# Side-chain substitutions in an antibody Fv against Arabidopsis At5g54830

A site built mostly from loops poses a particular chemical problem. Exposed backbone groups and polar side chains lie among small hydrophobic patches, so a binder must cover the nonpolar surface while replacing the hydrogen bonds that the polar groups make with water. The site considered here belongs to the cytochrome b561, DM13 and DOMON domain-containing protein At5g54830 of Arabidopsis thaliana.

Target sequence: SSLIGHESEFKMLQHQLRGVFTVVDDCSFRVSRFDMLSGSEVHWWGAMSSDFDNMTNDGFVISDQKLNQTFKNSSFIVRLLGNVTWDKLGVVSVWDLPTASDFGHVLLS

Starting Fv: VH: QVQLQQSGPRLVRPSQTLSLTCAISGDSVSRYVAVWNWIRQSPSRGLEWLGYTYYRSKWYNDYAVSVKSRITVNPDTSRNQFTLQLNSVTPEDTALYYCARGTRHWAFDYWGQGTLVTVSS VL: QSALTQPASVSGSPGQSITISCTGTSSDVGNYNDVSWYQQHPDKAPKVLLYYVSNQPSGVSSRFSGSKSGNTASLTISGLQAEDQADYHCSSYTLSFTLVFGGGTKLTVL

Predicted structure:
């Protein structure tokens, strides 16, 4: 994918979310210096745009790796689910399911 | 206009199950972004959040640690309501029970009228 | 088990302003903005006055305002009226994903 090597910082919206997002290969990305206060049911979330209705109605889980803890200055690899590809993603969000809330996101160009 | 109407017994004996119902009008129990809660109030404990249910393609629940082993919150889409079941009650469970709709910021914007439940022999 | 500390009572005269405090920790009020205030008259269910620290729902008087500094949230009622005599509760989201309430404050209008 032409997105390999793409790097950007998460836009902080809630729960003190911070970090650097890097596309590593066709099926994974890295987060670096990742901070987040825990939420209720937090997922790695994908959508075509950061518009609220699009993220809420057409967004989907992109990884089964857990986000059910507080993170401080963490770095790790996140693996995409097998049916998820970079061409289907315009945004990657840290999403809290019960509140339908975007804790923060990166835009993929 | 959203309204929450509660029903259920006022007296429950120790070790039995407390069951309450919250009927919803003006909204849907399966409406996305809504979270449906039970909260109780007693002189000794004040207001205490117990748990919730919500729908996002499937039903989810979560419960306060203090009651997690004994509580179930169930939706009923056909009757547009949700229920509380609290098992193995003791006199410590005597309280005024409320159902409430939760918002995106964990605020409770609509409340039922309250049901005072006494647990005693 | 009140996780948030409120004064047990406050009082004021009509026309005055009063402030009710709600003190938690960095695990709730300090780090989360999901803080709400409720008014409860005798024999009535609570009614939300403020959410997300300072936001007012539709239909709530602008006399009710909120703020937060450090681990303490504050509800200010300006232009105190006899109808404001009630119990006031604060709530916050917590680090352990639970919702907690303050112990409540009885407001008396003298």
């Amino acid at each position: 994918s032409s997105l390999i090597g793409h790097e950007s910082e998460f836009k902080m919206l809630q729960h003190q979310l911070r970090g650097v997002f890097t596309v590593v290969d066709d099926c994974s990305f890295r987060v670096s210096r990742f901070d987040m206060l825990s939420g209720s049911e937090v997922h790695w979330w994908g959508a075509m745009s950061s518009d609220f209705d699009n993220m809420t109605n057409d967004g989907f889980v992109i990884s089964d790796q857990k986000l059910n803890q507080t993170f401080k200055n963490s770095s790790f690899i996140v693996r995409l689910l097998g049916n998820v590809t970079w061409d289907k993603l315009g945004v990657v969000s840290v999403w809290d399911l019960p509140t339908a809330s975007d804790f923060g996101h990166v835009l993929l160009s | 206009q959203v309204q929450l109407q509660q029903s259920g017994p006022r007296l429950v004996r120790p070790s039995q199950t407390l069951s309450l119902t919250c009927a919803i009008s003006g909204d849907s129990v399966s409406r996305y972004v809504a979270v449906w809660n039970w909260i109780r109030q007693s002189p000794s404990r004040g207001l205490e959040w117990l748990g919730y249910t919500y729908y996002r393609s499937k039903w989810y629940n979560d419960y306060a640690v203090s009651v997690k082993s004994r509580i179930t919150v169930n939706p009923d889409t056909s009757r547009n309501q949700f229920t509380l079941q609290l098992n193995s009650v003791t006199p410590e469970d005597t309280a005024l029970y409320y159902c409430a709709r939760g918002t995106r910021h964990w605020a409770f914007d609509y409340w039922g009228q309250g049901t005072l439940v006494t647990v005693s022999s | 088990q009140s996780a948030l500390t409120q004064p047990a009572s406050v009082s004021g005269s009509p026309g005055q302003s009063i402030t009710i405090s709600c003190t938690g920790t960095s695990s709730d009020v300090g780090n989360y903005n999901d803080v709400s205030w409720y008014q409860q008259h005798p024999d009535k269910a609570p009614k939300v006055l403020l959410y997300y620290v300072s936001n007012q729902p539709s239909g709530v008087s602008s006399r009710f305002s909120g703020s937060k500094s450090g681990n303490t949230a504050s509800l200010t009622i300006s232009g105190l009226q006899a109808e404001d005599q009630a119990d006031y509760h604060c709530s916050s989201y917590t680090l352990s994903f639970t919702l907690v309430f303050g112990g409540g404050t009885k407001l008396t209008v003298l």

All structures and binding effects are computed, not measured. HC and LC mark the binder's heavy and light chains, and numbering is sequential along each chain. Each variant is made from, and compared with, the incumbent, the best design so far.

## LC Asp34Gln + LC Leu95Lys

LC Asp34, in CDR-L1, grazes target His15, while LC Leu95, in CDR-L3, hydrogen-bonds through its backbone to target Ser38. With glutamine and lysine in their places, predicted binding is far weaker than that of the starting design. The variant cannot be placed reliably on the target, and the effects of the two substitutions cannot be separated.

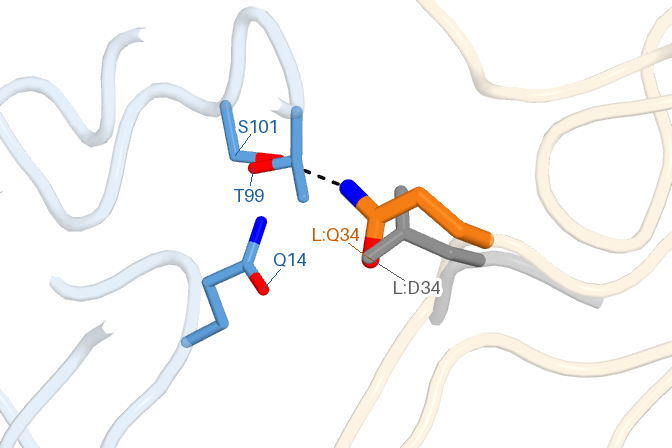
LC Asp34Gln, with the old binder laid onto the new pose, the old side chain gray, the new one orange, and target Gln14, Thr99 and Ser101 blue. Only one of the repeated predictions is pictured each time, with dashes for its possible hydrogen bonds; the discussion ignores those that don't recur across predictions.

## HC Arg56Ile + HC Arg104Val

Both arginines become branched hydrocarbons. HC Arg56, in CDR-H2, lies against target Leu97 and Pro98 and hydrogen-bonds to their backbone. HC Arg104, in CDR-H3, contacts target Phe52 and Thr99 and bonds to the backbone of Thr99 and Ala100. Modelled binding deteriorates sharply, and no dependable pose emerges. Neither new side chain can donate a hydrogen bond, which may account for the loss.

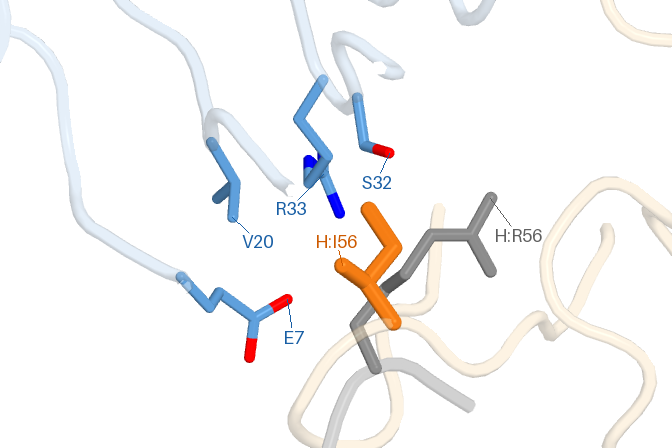
HC Arg56Ile, with the old binder superposed on the new pose, and target Glu7, Val20, Ser32 and Arg33.

## HC Val33Thr + LC Asp34Glu

HC Val33, in CDR-H1, makes only marginal contact with target Pro98, as LC Asp34 does with target His15. The predicted effect of this pair is to improve binding, and the variant becomes the incumbent. HC Thr33 brushes target Phe52 and Ala100, while LC Glu34 hydrogen-bonds to target His15. An extra methylene plausibly brings the carboxylate within reach of the imidazole, although either substitution could contribute to the gain.

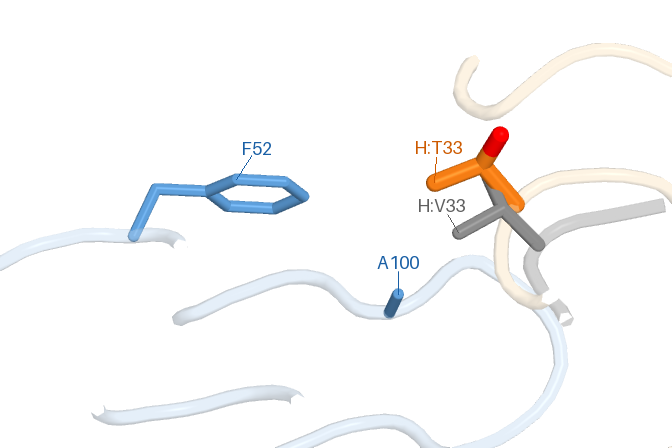
HC Val33Thr with target Phe52 and Ala100.

## LC Glu34Lys

This substitution reverses the charge of the residue now bonded to target His15. Introducing it is expected to lower binding greatly. No reliable pose is found, but the result is consistent with the histidine favoring an acidic hydrogen-bond acceptor over a cationic donor.

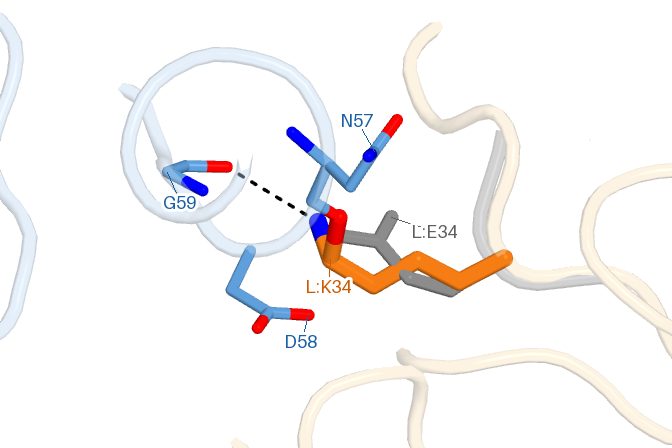
LC Glu34Lys, with the old binder superposed on the new pose, and target Asn57, Asp58 and Gly59.

## LC Tyr93Phe

LC Tyr93, in CDR-L3, rests against target His15 and Gly39 and hydrogen-bonds to both the backbone and side chain of Ser40. The phenylalanine variant's computed binding is far weaker than the incumbent's, and its placement is uncertain. Because only the hydroxyl is removed, the bonds to target Ser40 are probably what the ring alone cannot replace.

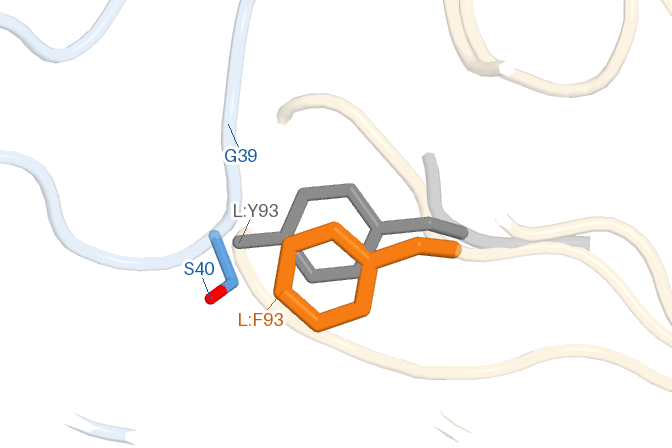
LC Tyr93Phe, with the old binder superposed on the new pose, and target Gly39 and Ser40.

## LC Asn31His

LC Asn31, in CDR-L1, sits against target Leu37. With histidine here, predicted binding deteriorates severely. The larger ring may not fit where the amide does, but there is no trustworthy pose to confirm this.

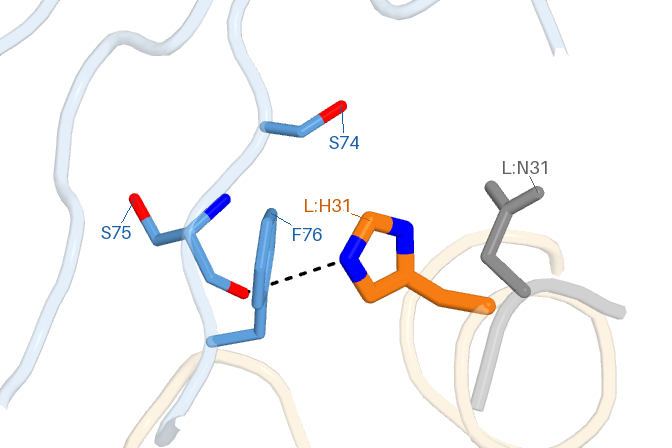
LC Asn31His, with the old binder superposed on the new pose, and target Ser74, Ser75 and Phe76.

## LC Phe97Gln

LC Phe97, in CDR-L3, covers target Ser38 and Gly39. Glutamine does essentially nothing to modelled binding, and the incumbent stands. The amide bonds to the backbone of target Gly39 and contacts Gly39 and Ser40, while contacts elsewhere shift in both directions. The new hydrogen bond may merely compensate for the lost ring.

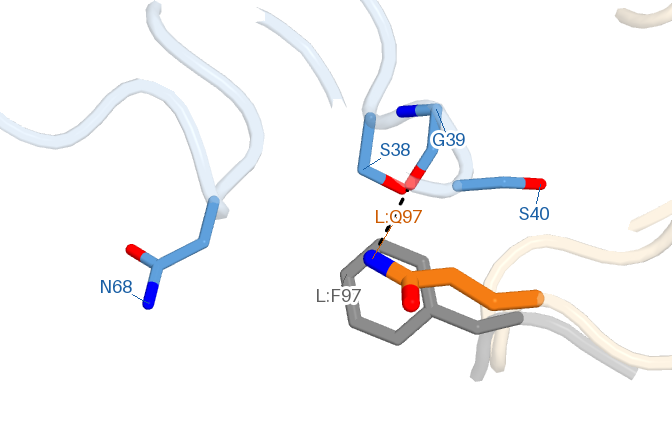
LC Phe97Gln with target Ser38, Gly39, Ser40 and Asn68.

## LC Phe97His

The same phenyl ring over target Ser38 and Gly39 now becomes an imidazole. Introducing it is predicted to raise binding, and the substitution is carried forward. LC His97 lies along target Ser38, Gly39 and Ser40, bonding to the Ser38 side chain and the Gly39 backbone. It seems to suit this polar loop by combining a flat face, like phenylalanine's, with hydrogen bonding, like glutamine's.

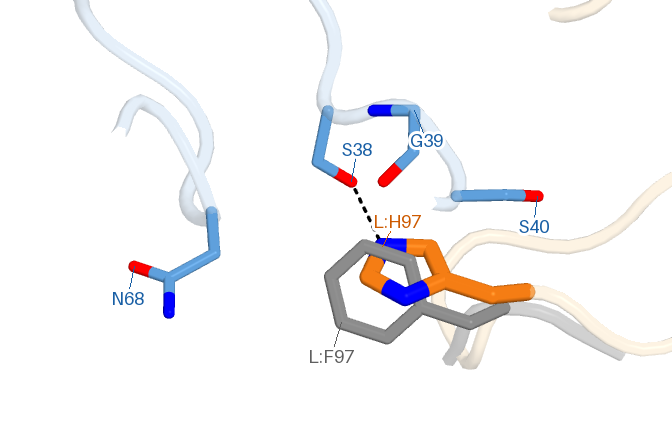
LC Phe97His with target Ser38, Gly39, Ser40 and Asn68.

## HC Arg56Ile

HC Arg56, still contacting target Leu97 and Pro98 and bonded to their backbone, is now replaced alone. The variant's predicted binding is far weaker than the incumbent's, with no well-defined pose. This substitution is thus damaging even with HC Arg104 intact, probably because isoleucine lacks the reach and the donors to engage backbone carbonyls.

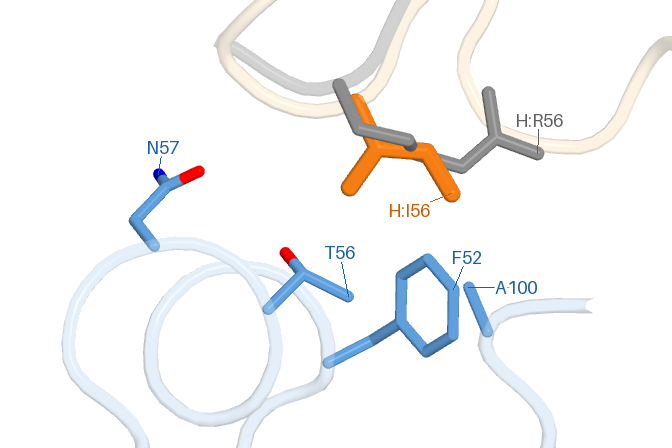
HC Arg56Ile, with the old binder superposed on the new pose, and target Phe52, Thr56, Asn57 and Ala100.

## HC Tyr32Ser

HC Tyr32, in CDR-H1, leans on the target's helical Thr56 and bonds to its backbone. With serine, computed binding holds about steady, and the incumbent is retained. HC Ser32 only skims target Thr56, Asn57 and Ala100, and HC Arg104 loses its bonds to the target backbone while gaining contact with Ala100. The aromatic ring appears dispensable here.

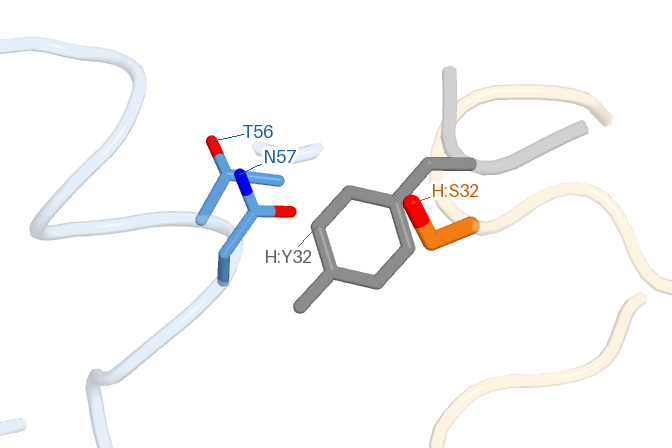
HC Tyr32Ser with target Thr56 and Asn57.

## HC Tyr32Asn

The tyrosine against target Thr56 is next exchanged for a short amide. The modelled effect is to improve binding, making this variant the incumbent. HC Asn32 hydrogen-bonds to target Asn57, although HC Arg104 loses its bond to the backbone of target Thr99. Since shrinking to serine brings no gain, the pairing of two amides is a likelier cause than reduced bulk.

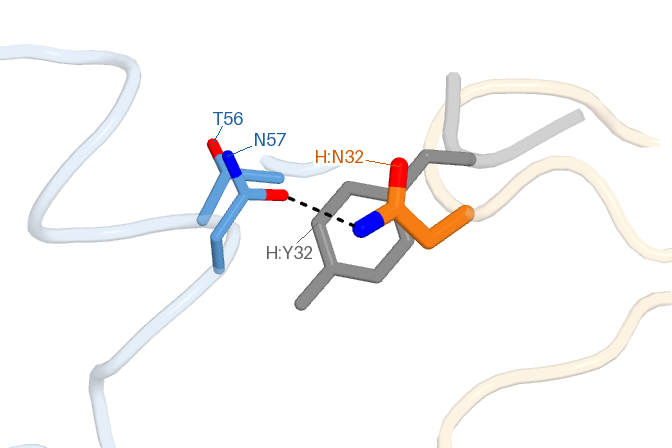
HC Tyr32Asn with target Thr56 and Asn57.

## HC Thr103Leu + LC Glu34Thr

HC Thr103, in CDR-H3, scarcely reaches target Thr99, whereas LC Glu34 bonds to target His15. Introducing both substitutions is expected to lower binding greatly, and the pose is unresolved. Short, neutral threonine may fail to engage the histidine, but the added leucine could also be responsible.

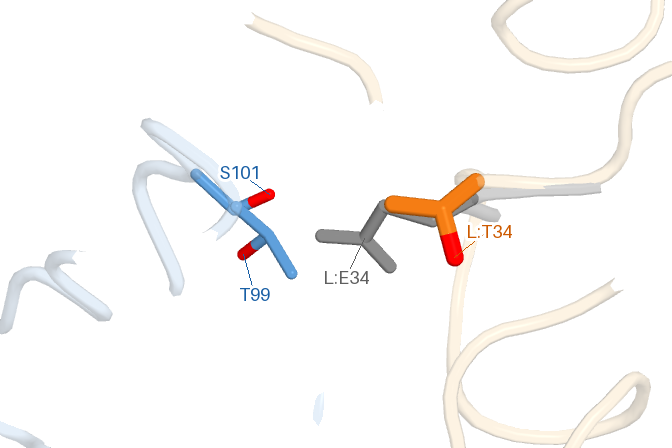
LC Glu34Thr, with the old binder superposed on the new pose, and target Thr99 and Ser101.

## HC Arg104Gln

In the incumbent, HC Arg104 rests on target Phe52. The glutamine variant's predicted binding is on par with the incumbent's, so it is not adopted. HC Gln104 keeps that contact and bonds to the backbone of target Ala100, suggesting that a long polar side chain suffices without a positive charge.

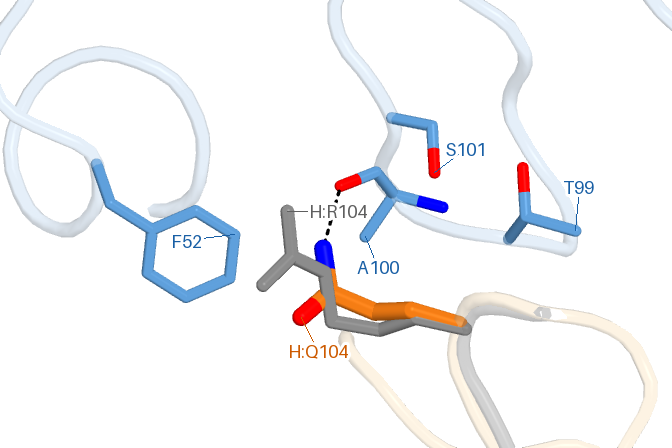
HC Arg104Gln with target Phe52, Thr99, Ala100 and Ser101.

## LC Tyr32Leu

LC Tyr32, in CDR-L1, contacts target His15 and Leu37 and bonds to both the backbone and side chain of Ser38. With leucine, computed binding deteriorates sharply. The contacts with target His15 and Leu37 survive, but this position's bonds to Ser38 disappear, as do those from LC Glu34 to target His15 and from LC Tyr93 to target Ser40. The tyrosine apparently supports a wider polar network, whose loss new HC contacts do not offset.

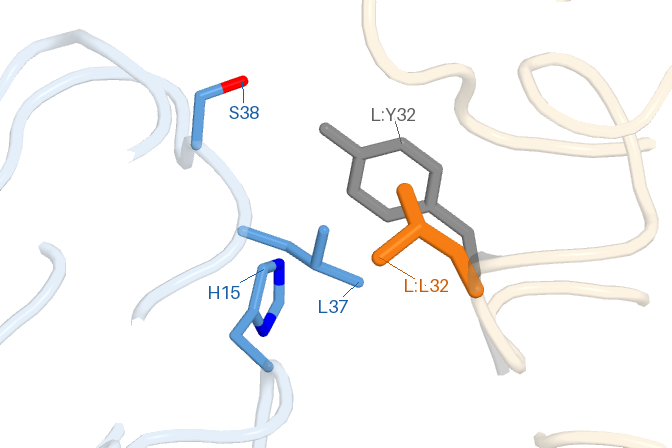
LC Tyr32Leu with target His15, Leu37 and Ser38.

## HC Tyr32Asn + HC Val33Thr + LC Asp34Glu + LC Phe97His

The best design overall carries these four substitutions. Its predicted binding is far stronger than that of the starting Fv, and its interface is modelled with confidence.

Final Fv: VH: QVQLQQSGPRLVRPSQTLSLTCAISGDSVSRNTAVWNWIRQSPSRGLEWLGYTYYRSKWYNDYAVSVKSRITVNPDTSRNQFTLQLNSVTPEDTALYYCARGTRHWAFDYWGQGTLVTVSS VL: QSALTQPASVSGSPGQSITISCTGTSSDVGNYNEVSWYQQHPDKAPKVLLYYVSNQPSGVSSRFSGSKSGNTASLTISGLQAEDQADYHCSSYTLSHTLVFGGGTKLTVL

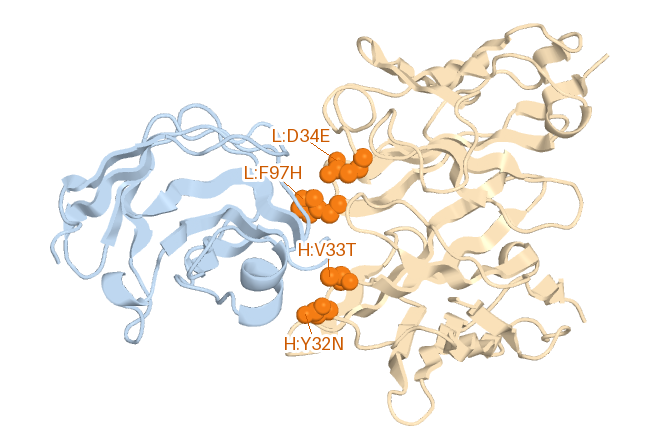
The final complex, with the target pale blue, the binder pale orange, and side chains that differ from the start as orange spheres.

## What the target asks of a binder

The predictions favor rings that also hydrogen-bond along the target's Ser38–Ser40 loop: LC Tyr32, LC Tyr93 and LC His97. They favor HC Arg56 at the backbone of target Leu97 and Pro98, a small amide at HC position 32 facing target Asn57, and LC Glu34 facing target His15, although the glutamate's gain is seen only together with HC Thr33. HC Val35, Tyr54, Tyr60 and Trp106 provide nonpolar cover around target Leu97–Thr99, but their importance is untested. HC position 104 accepts either arginine or glutamine.

The predictions argue against replacing LC Tyr32, LC Tyr93 or HC Arg56 with purely hydrophobic side chains, placing lysine at LC position 34, or enlarging LC Asn31 to histidine. Overall, they favor side chains that fit closely and also give the target's polar groups a partner.